Interviewer: The target is ribosome-binding factor A from a Chloroflexota bacterium: MATYRRERANSFIKEQITLLMQNVVRDLRVNALTVTEVDLTLDRRIARIYVTSYSGEDVLRDGLEGLESAKGVLRKQLSQLLHWRFTPYLEFHPDRSWEYGAHMDALFEQIAAEENERGGSQDEDTADDRDDQFG

The starting nanobody, numbered sequentially, is: QVQLVETGGGLVQPGGSLRLSCTASGFISSDSPSTWYRQAPGKQRELVAVIHAELGFINYTDSVRGRFTISRDNTKNMVYLQMNSLKPEDTAVYYCNVGVKSSWGQGTQVTVSS

Here is the predicted structure of the unmutated complex.
């Protein structure tokens, strides 16, 4: 139950911040980012907002600078949507998980990836299959 | 890896029009925005336009607002930039990104001169 409520709060903030980044922020550097995850602290005082850009590191860095400049207006707008007693402070973080995973895959040559399904397994093919180490 | 190919550039007179196209060789997630950038000689690459089709959001840099229109055809995974009322200061190589990791493409040259 507590996990469910936290998941819903994270999803709501993710959705609202995504819309605000487009509708309220005039900075194209911010408009070009993708929000990948929101992680609200248990005390709800900080919302960690993870963002990425598929256009490269320079674009991500510039977008993060734009987000820092827009932080105040984003938090103010979020407060009007949440109606909480305390609106969490916003922290913006780069999400490089897909870049890190690709580098680690190259280093380890792991083929656990079969597949279309990231949360599963390999299951059959490509899952399995595609697993060269065992195939 | 996804390959990005920009086409549609050319030489035009001031006031002319061009339509740029951007093609990607793989599937493109609709959750990410698509963008056009441009780079004039000796200058840094700059954002020109952004479209986030699922959200219905479009934005432009001020110098092109009202003259350029970004659009996306989700069925063909193509992104377009319709450029009207072109000015000499629009001269640049134009690059796209369709929301996927890729190297920058070769770009397409737009030259506006009287």
């Amino acid at each position: 139950m507590a996990t469910y409520r936290r998941e819903r709060a994270n999803s709501f903030i993710k959705e609202q911040i995504t819309l605000l980044m487009q509708n309220v922020v005039r900075d194209l550097r911010v408009n070009a980012l993708t929000v990948t995850e929101v992680d609200l602290t248990l005390d709800r005082r900080i919302a960690r907002i993870y963002v990425t850009s598929y256009s490269g590191e320079d674009v991500l860095r510039d977008g993060l600078e734009g987000l820092e400049s827009a932080k105040g207006v984003l938090r103010k707008q979020l407060s009007q949507l949440l109606h909480w007693r305390f609106t969490p402070y916003l922290e913006f973080h780069p999400d490089r998980s897909w870049e890190y995973g690709a580098h680690m895959d190259a280093l380890f040559e792991q083929i656990a990836a079969e597949e279309n399904e990231r949360g599963g397994s390999q299951d059959e093919d490509t899952a399995d299959d595609r697993d060269d180490q065992f195939g | 890896q996804v390959q990005l190919v920009e086409t549609g550039g050319g030489l035009v007179q001031p006031g002319g029009s061009l339509r740029l196209s951007c093609t990607a060789s793989g599937f493109i997630s609709s959750d990410s925005p698509s963008t056009w950038y441009r780079q004039a000689p000796g200058k840094q690459r700059e954002l020109v336009a952004v479209i986030h089709a699922e959200l219905g959001f479009i934005n432009y840099t001020d110098s092109v607002r009202g003259r350029f229109t970004i659009s996306r055809d989700n069925t063909k995974n193509m992104v377009y930039l319709q450029m009207n009322s072109l000015k000499p200061e629009d001269t640049a190589v134009y690059y796209c990104n369709v929301g996927v990791k890729s190297s920058w493409g070769q770009g397409t040259q737009v030259t506006v001169s009287s």

Designer: All structures and outcomes here are computed predictions; none is measured.

Interviewer: What happens with V to M at position 50 in the binder's CDR2, plus N to M at position 97 in CDR3?

Designer: Predicted affinity falls sharply. Originally V50 rests against the target's L28 and N31, and N97 hydrogen-bonds to its S55. Methionine may crowd the first site and is a poor hydrogen-bonding partner for the second, but no reliable pose emerges to confirm either idea.

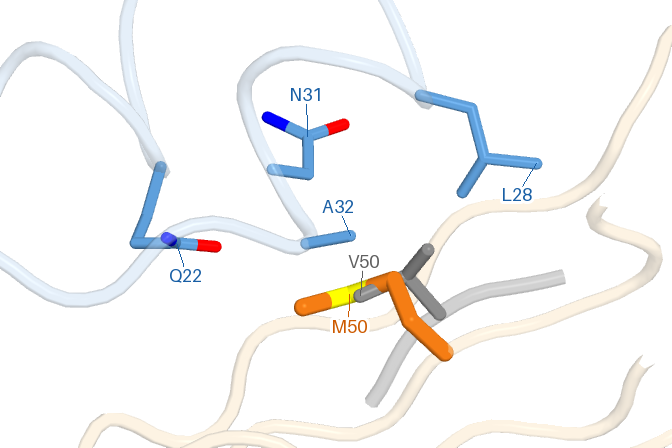
V to M at position 50 near target Q22, L28, N31 and A32, with the old side chain gray, the new orange and target residues blue. Dashes in these pictures mark polar contacts in a single prediction; only those that persist from model to model count as bonds in the text.

Interviewer: And F to H at position 57 in CDR2, with G to R at position 99 in CDR3?

Designer: Predicted binding is much weaker, with no trustworthy placement. F57 lies against target Q22 and N31, while G99 only grazes target Y54. Arginine adds bulk and charge where there was no side chain, though either replacement could be responsible.

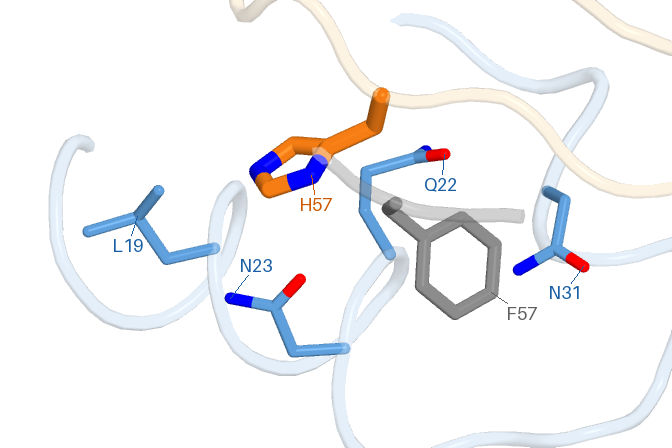
F to H at position 57, with target L19, Q22, N23 and N31.

Interviewer: What about S to D at position 29 in CDR1, and K to R at position 101 in CDR3?

Designer: This variant outperforms the start in silico and becomes the baseline. S29 has no lasting contact, whereas D29 packs against target Y54 and hydrogen-bonds to it. R101 keeps lysine's contact with target W98, adds Y54, and hydrogen-bonds to T52 and the S53 backbone. Carboxylate and guanidinium groups plausibly suit this polar, aromatic patch, but their contributions cannot be separated.

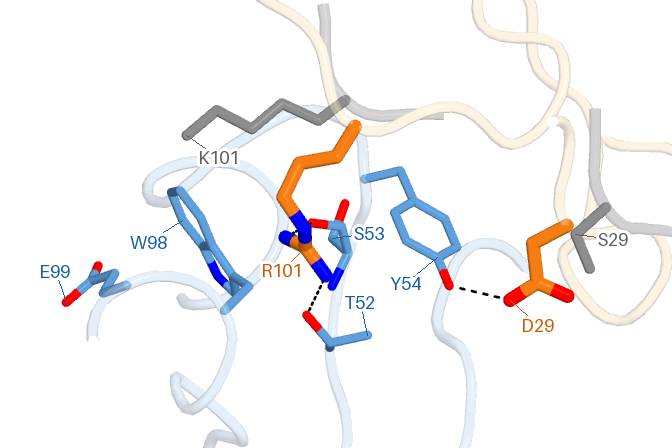
K to R at position 101 and S to D at position 29, with target T52, S53, Y54, W98 and E99.

Interviewer: From there, P to K at position 33 in CDR1, and N to D at position 59 in CDR2?

Designer: Predicted affinity falls steeply, and the pose becomes uncertain. Baseline P33 sits against target A32 and L33, a nonpolar spot that may disfavor lysine. N59 touches target L28 and hydrogen-bonds to N31; aspartate would remove its side-chain donor.

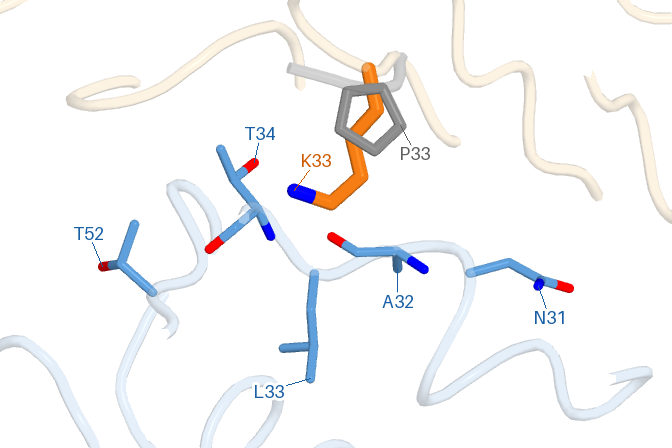
P to K at position 33, overlaid on the earlier pose, with target N31, A32, L33, T34 and T52.

Interviewer: How about F to L at position 57, with N to R at position 97?

Designer: It underperforms badly in silico, without a dependable pose. F57 now contacts target Q22, and N97 hydrogen-bonds to target S55 and the Y54 backbone. Arginine may be too long there, though leucine's effect is unresolved.

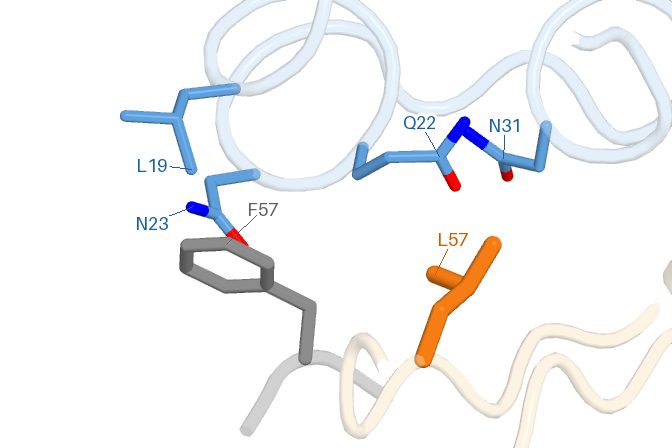
F to L at position 57 beside target L19, Q22, N23 and N31.

Interviewer: Take N to D at position 59, G to R at 99, V to D at 100 and R to N at 101.

Designer: Predicted binding is far weaker, and the placement is unclear. Binder G99 and V100 only brush target Y54, so this puts charges at the edge of that contact. Asparagine probably cannot span arginine's reach from target T52 to W98, and the bond from position 59 to target N31 is again at risk.

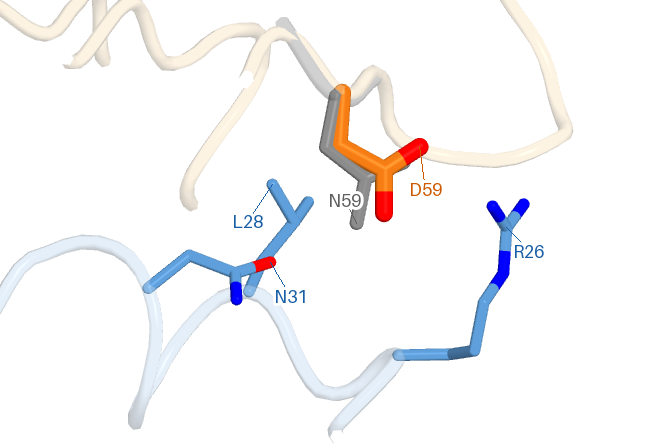
N to D at position 59, superimposed on the earlier pose, with target R26, L28 and N31.

Interviewer: What of F to M at position 57, N to S at 59, N to R at 97 and R to K at 101?

Designer: Predicted affinity falls a long way. Baseline contacts with target Q22, N31, S55 and T52 are all in play, and no credible pose shows which suffers. Lysine is already present in the starting design, so I suspect the other replacements more.

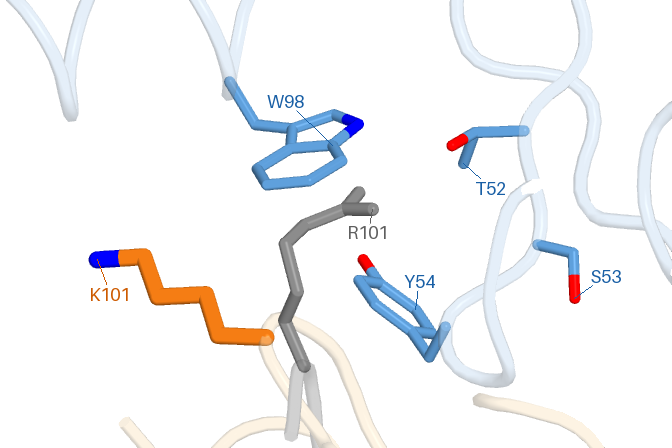
R to K at position 101, laid onto the earlier pose, with target T52, S53, Y54 and W98.

Interviewer: Next, S to K at position 32 in CDR1, and F to I at position 57?

Designer: The variant underperforms heavily in silico and has no settled pose. Binder S32 hydrogen-bonds to target T34 and nestles against Y54, where lysine may not fit. Isoleucine also brings a branched shape beside target Q22.

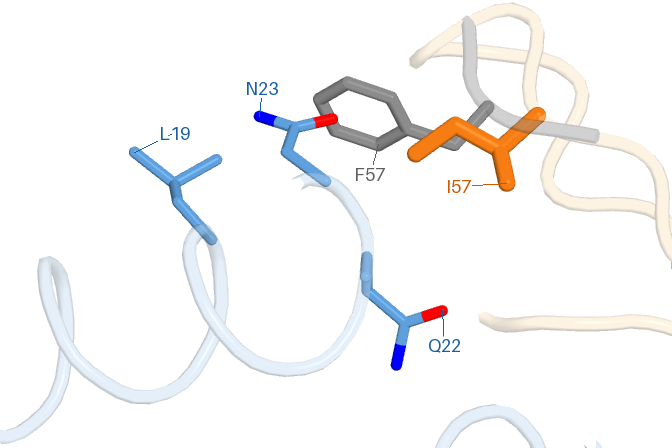
F to I at position 57, with target L19, Q22 and N23.

Interviewer: And S to R at position 32, with G to H at position 99?

Designer: Again predicted binding is much weaker. Both small residues border target Y54 in the baseline. Enlarging them could crowd it and disrupt serine's bond to T34, but the pose is too uncertain to tell.

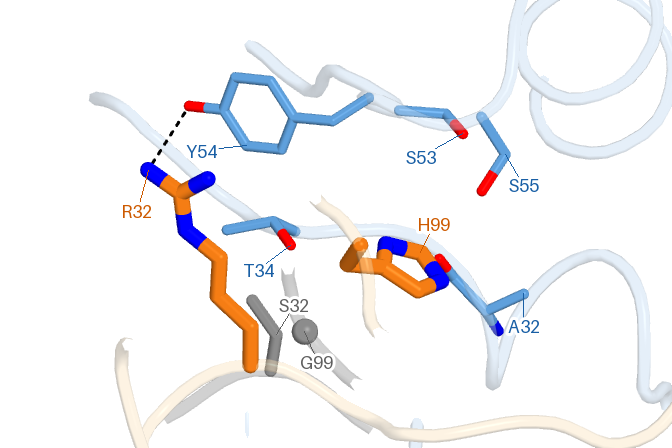
S to R at position 32 and G to H at position 99, with target A32, T34, S53, Y54 and S55.

Interviewer: Consider D to Y at position 29, P to K at 33, L to I at 55 in CDR2, and R to Y at 101.

Designer: Predicted affinity falls markedly, leaving no reliable complex. Both charged residues contacting target Y54 give way to rings, proline is lost beside A32, and the leucine touching target L19 changes shape. No single cause stands out.

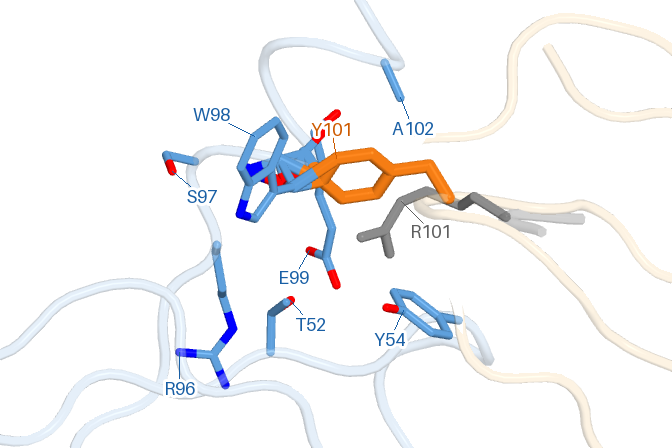
R to Y at position 101, with target T52, Y54, R96, S97, W98, E99 and A102.

Interviewer: What about S to A at position 32, L to Y at 55, V to D at 100 and R to P at 101?

Designer: It underperforms by a wide margin in silico, with its placement unresolved. Alanine lacks a hydroxyl for target T34, and tyrosine adds bulk near L19. Proline cannot supply arginine's hydrogen bonds and, next to a new aspartate, may reshape CDR3.

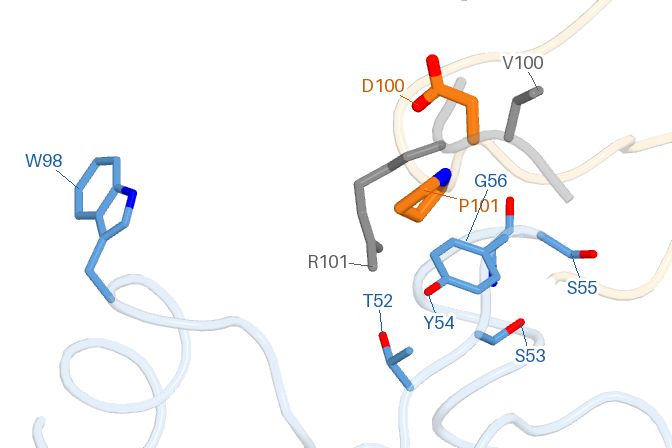
R to P at position 101 and V to D at position 100, with target T52, S53, Y54, S55, G56 and W98.

Interviewer: And L to E at position 55, with V to I at position 100?

Designer: Predicted binding is weaker. E55 touches target Q22 instead of L19, suggesting that a charged side chain suits that hydrophobic spot poorly. I100, like valine, just skims target Y54, while binder R101 loses its bond to the S53 backbone.

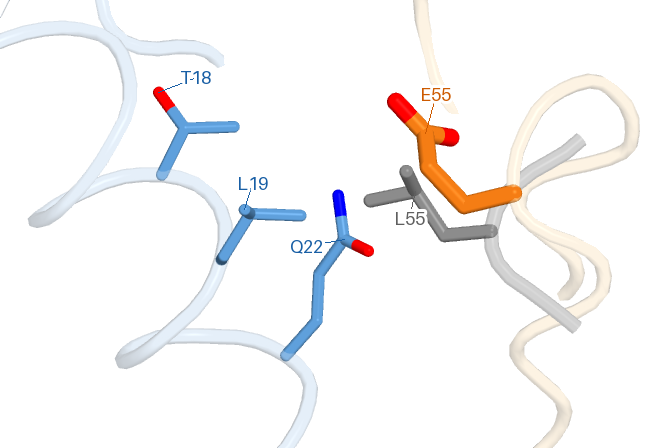
L to E at position 55, with target T18, L19 and Q22.

Interviewer: Now D to N at position 31 in CDR1, V to T at 50, F to G at 57 and R to K at 101?

Designer: Predicted affinity rises, making this the new baseline. Binder D31 hardly reaches target T34, but the asparagine hydrogen-bonds to the V35 backbone. T50, similar in size to valine, keeps target L28, N31 and A32. G57 trades packing on Q22 for a backbone hydrogen bond to target N23. K101 gives up arginine's hydrogen bonds yet retains Y54 and W98.

Binder L55 also gains target T18, and N59 exchanges L28 for a bond to the Q22 backbone. Glycine may let CDR2 settle closer, though no replacement earns the credit alone.

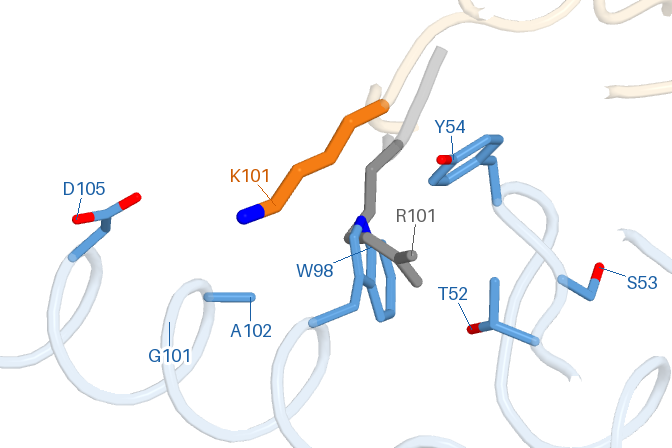
R to K at position 101, with target T52, S53, Y54, W98, G101, A102 and D105.

Interviewer: What about T to F at position 50, and N to D at position 97?

Designer: Predicted binding is far weaker, although D97 hydrogen-bonds to target S55, which N97 now scarcely touches. F50 gains target Q22 but loses A32. Binder N59 returns to L28, losing its Q22 backbone bond and its packing against N31. The ring may displace CDR2, but the added charge could also be costly.

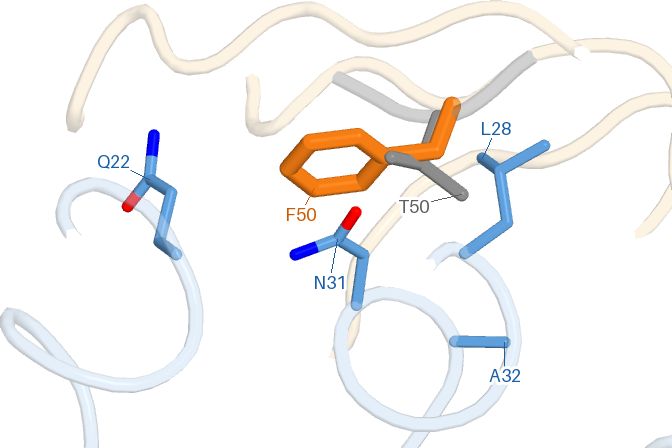
T to F at position 50, with target Q22, L28, N31 and A32.

Interviewer: And L to T at position 55, with N to W at position 59?

Designer: Predicted affinity falls sharply, with no convincing pose. Threonine probably covers less of target T18, L19 and Q22 than leucine does, and tryptophan is unlikely to reproduce asparagine's bonds to Q22 and N31.

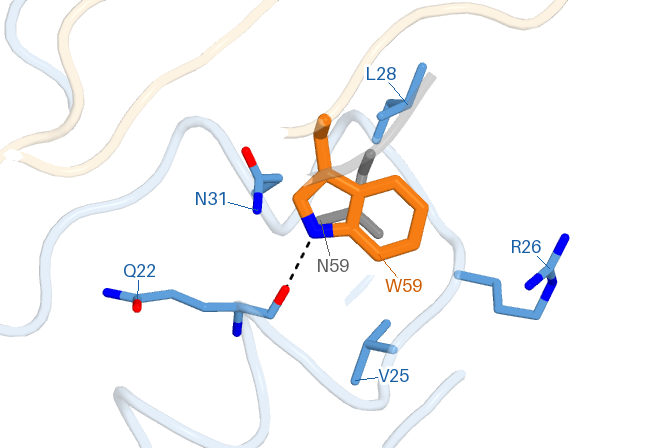
N to W at position 59, with target Q22, V25, R26, L28 and N31.

Interviewer: Which design is best overall?

Designer: The one carrying D29, N31, T50 and G57, with K101 restored. It far outperforms the start in silico, with a moderately confident interface: QVQLVETGGGLVQPGGSLRLSCTASGFIDSNSPSTWYRQAPGKQRELVATIHAELGGINYTDSVRGRFTISRDNTKNMVYLQMNSLKPEDTAVYYCNVGVKSSWGQGTQVTVSS

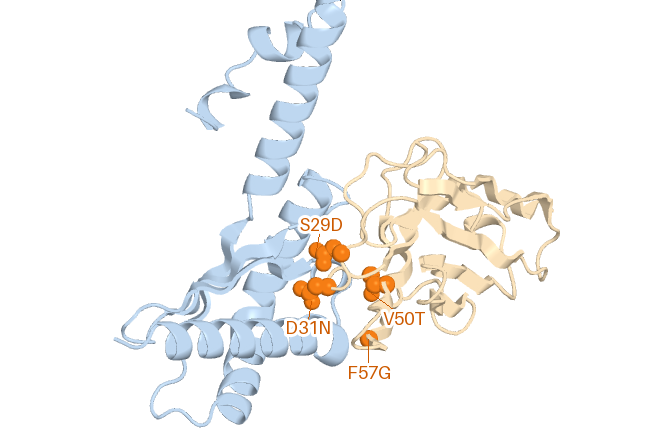
The final complex, with the target pale blue, the binder pale orange and side chains differing from the start as orange spheres.

Interviewer: What does this target want from a binder?

Designer: The predictions favor compact polar residues in CDR1: D29 for target Y54, N31 for the V35 backbone and S32 for T34, with P33 against A32 and L33. In CDR2 they favor hydrophobic L55 against the target's T18 and L19 helix, a small residue at 50, glycine at 57 for N23, and asparagine at 59 for Q22 and N31. Position 101 suits a long, positive side chain against target Y54 and W98. Framework L47 covers target L28 and A32, while Y37 and W104 meet S55.

They disfavor added bulk at binder positions 32, 50, 59 and 99, charge at 33 or 55, and the replacements tried at 97, though each lesson comes from combined replacements.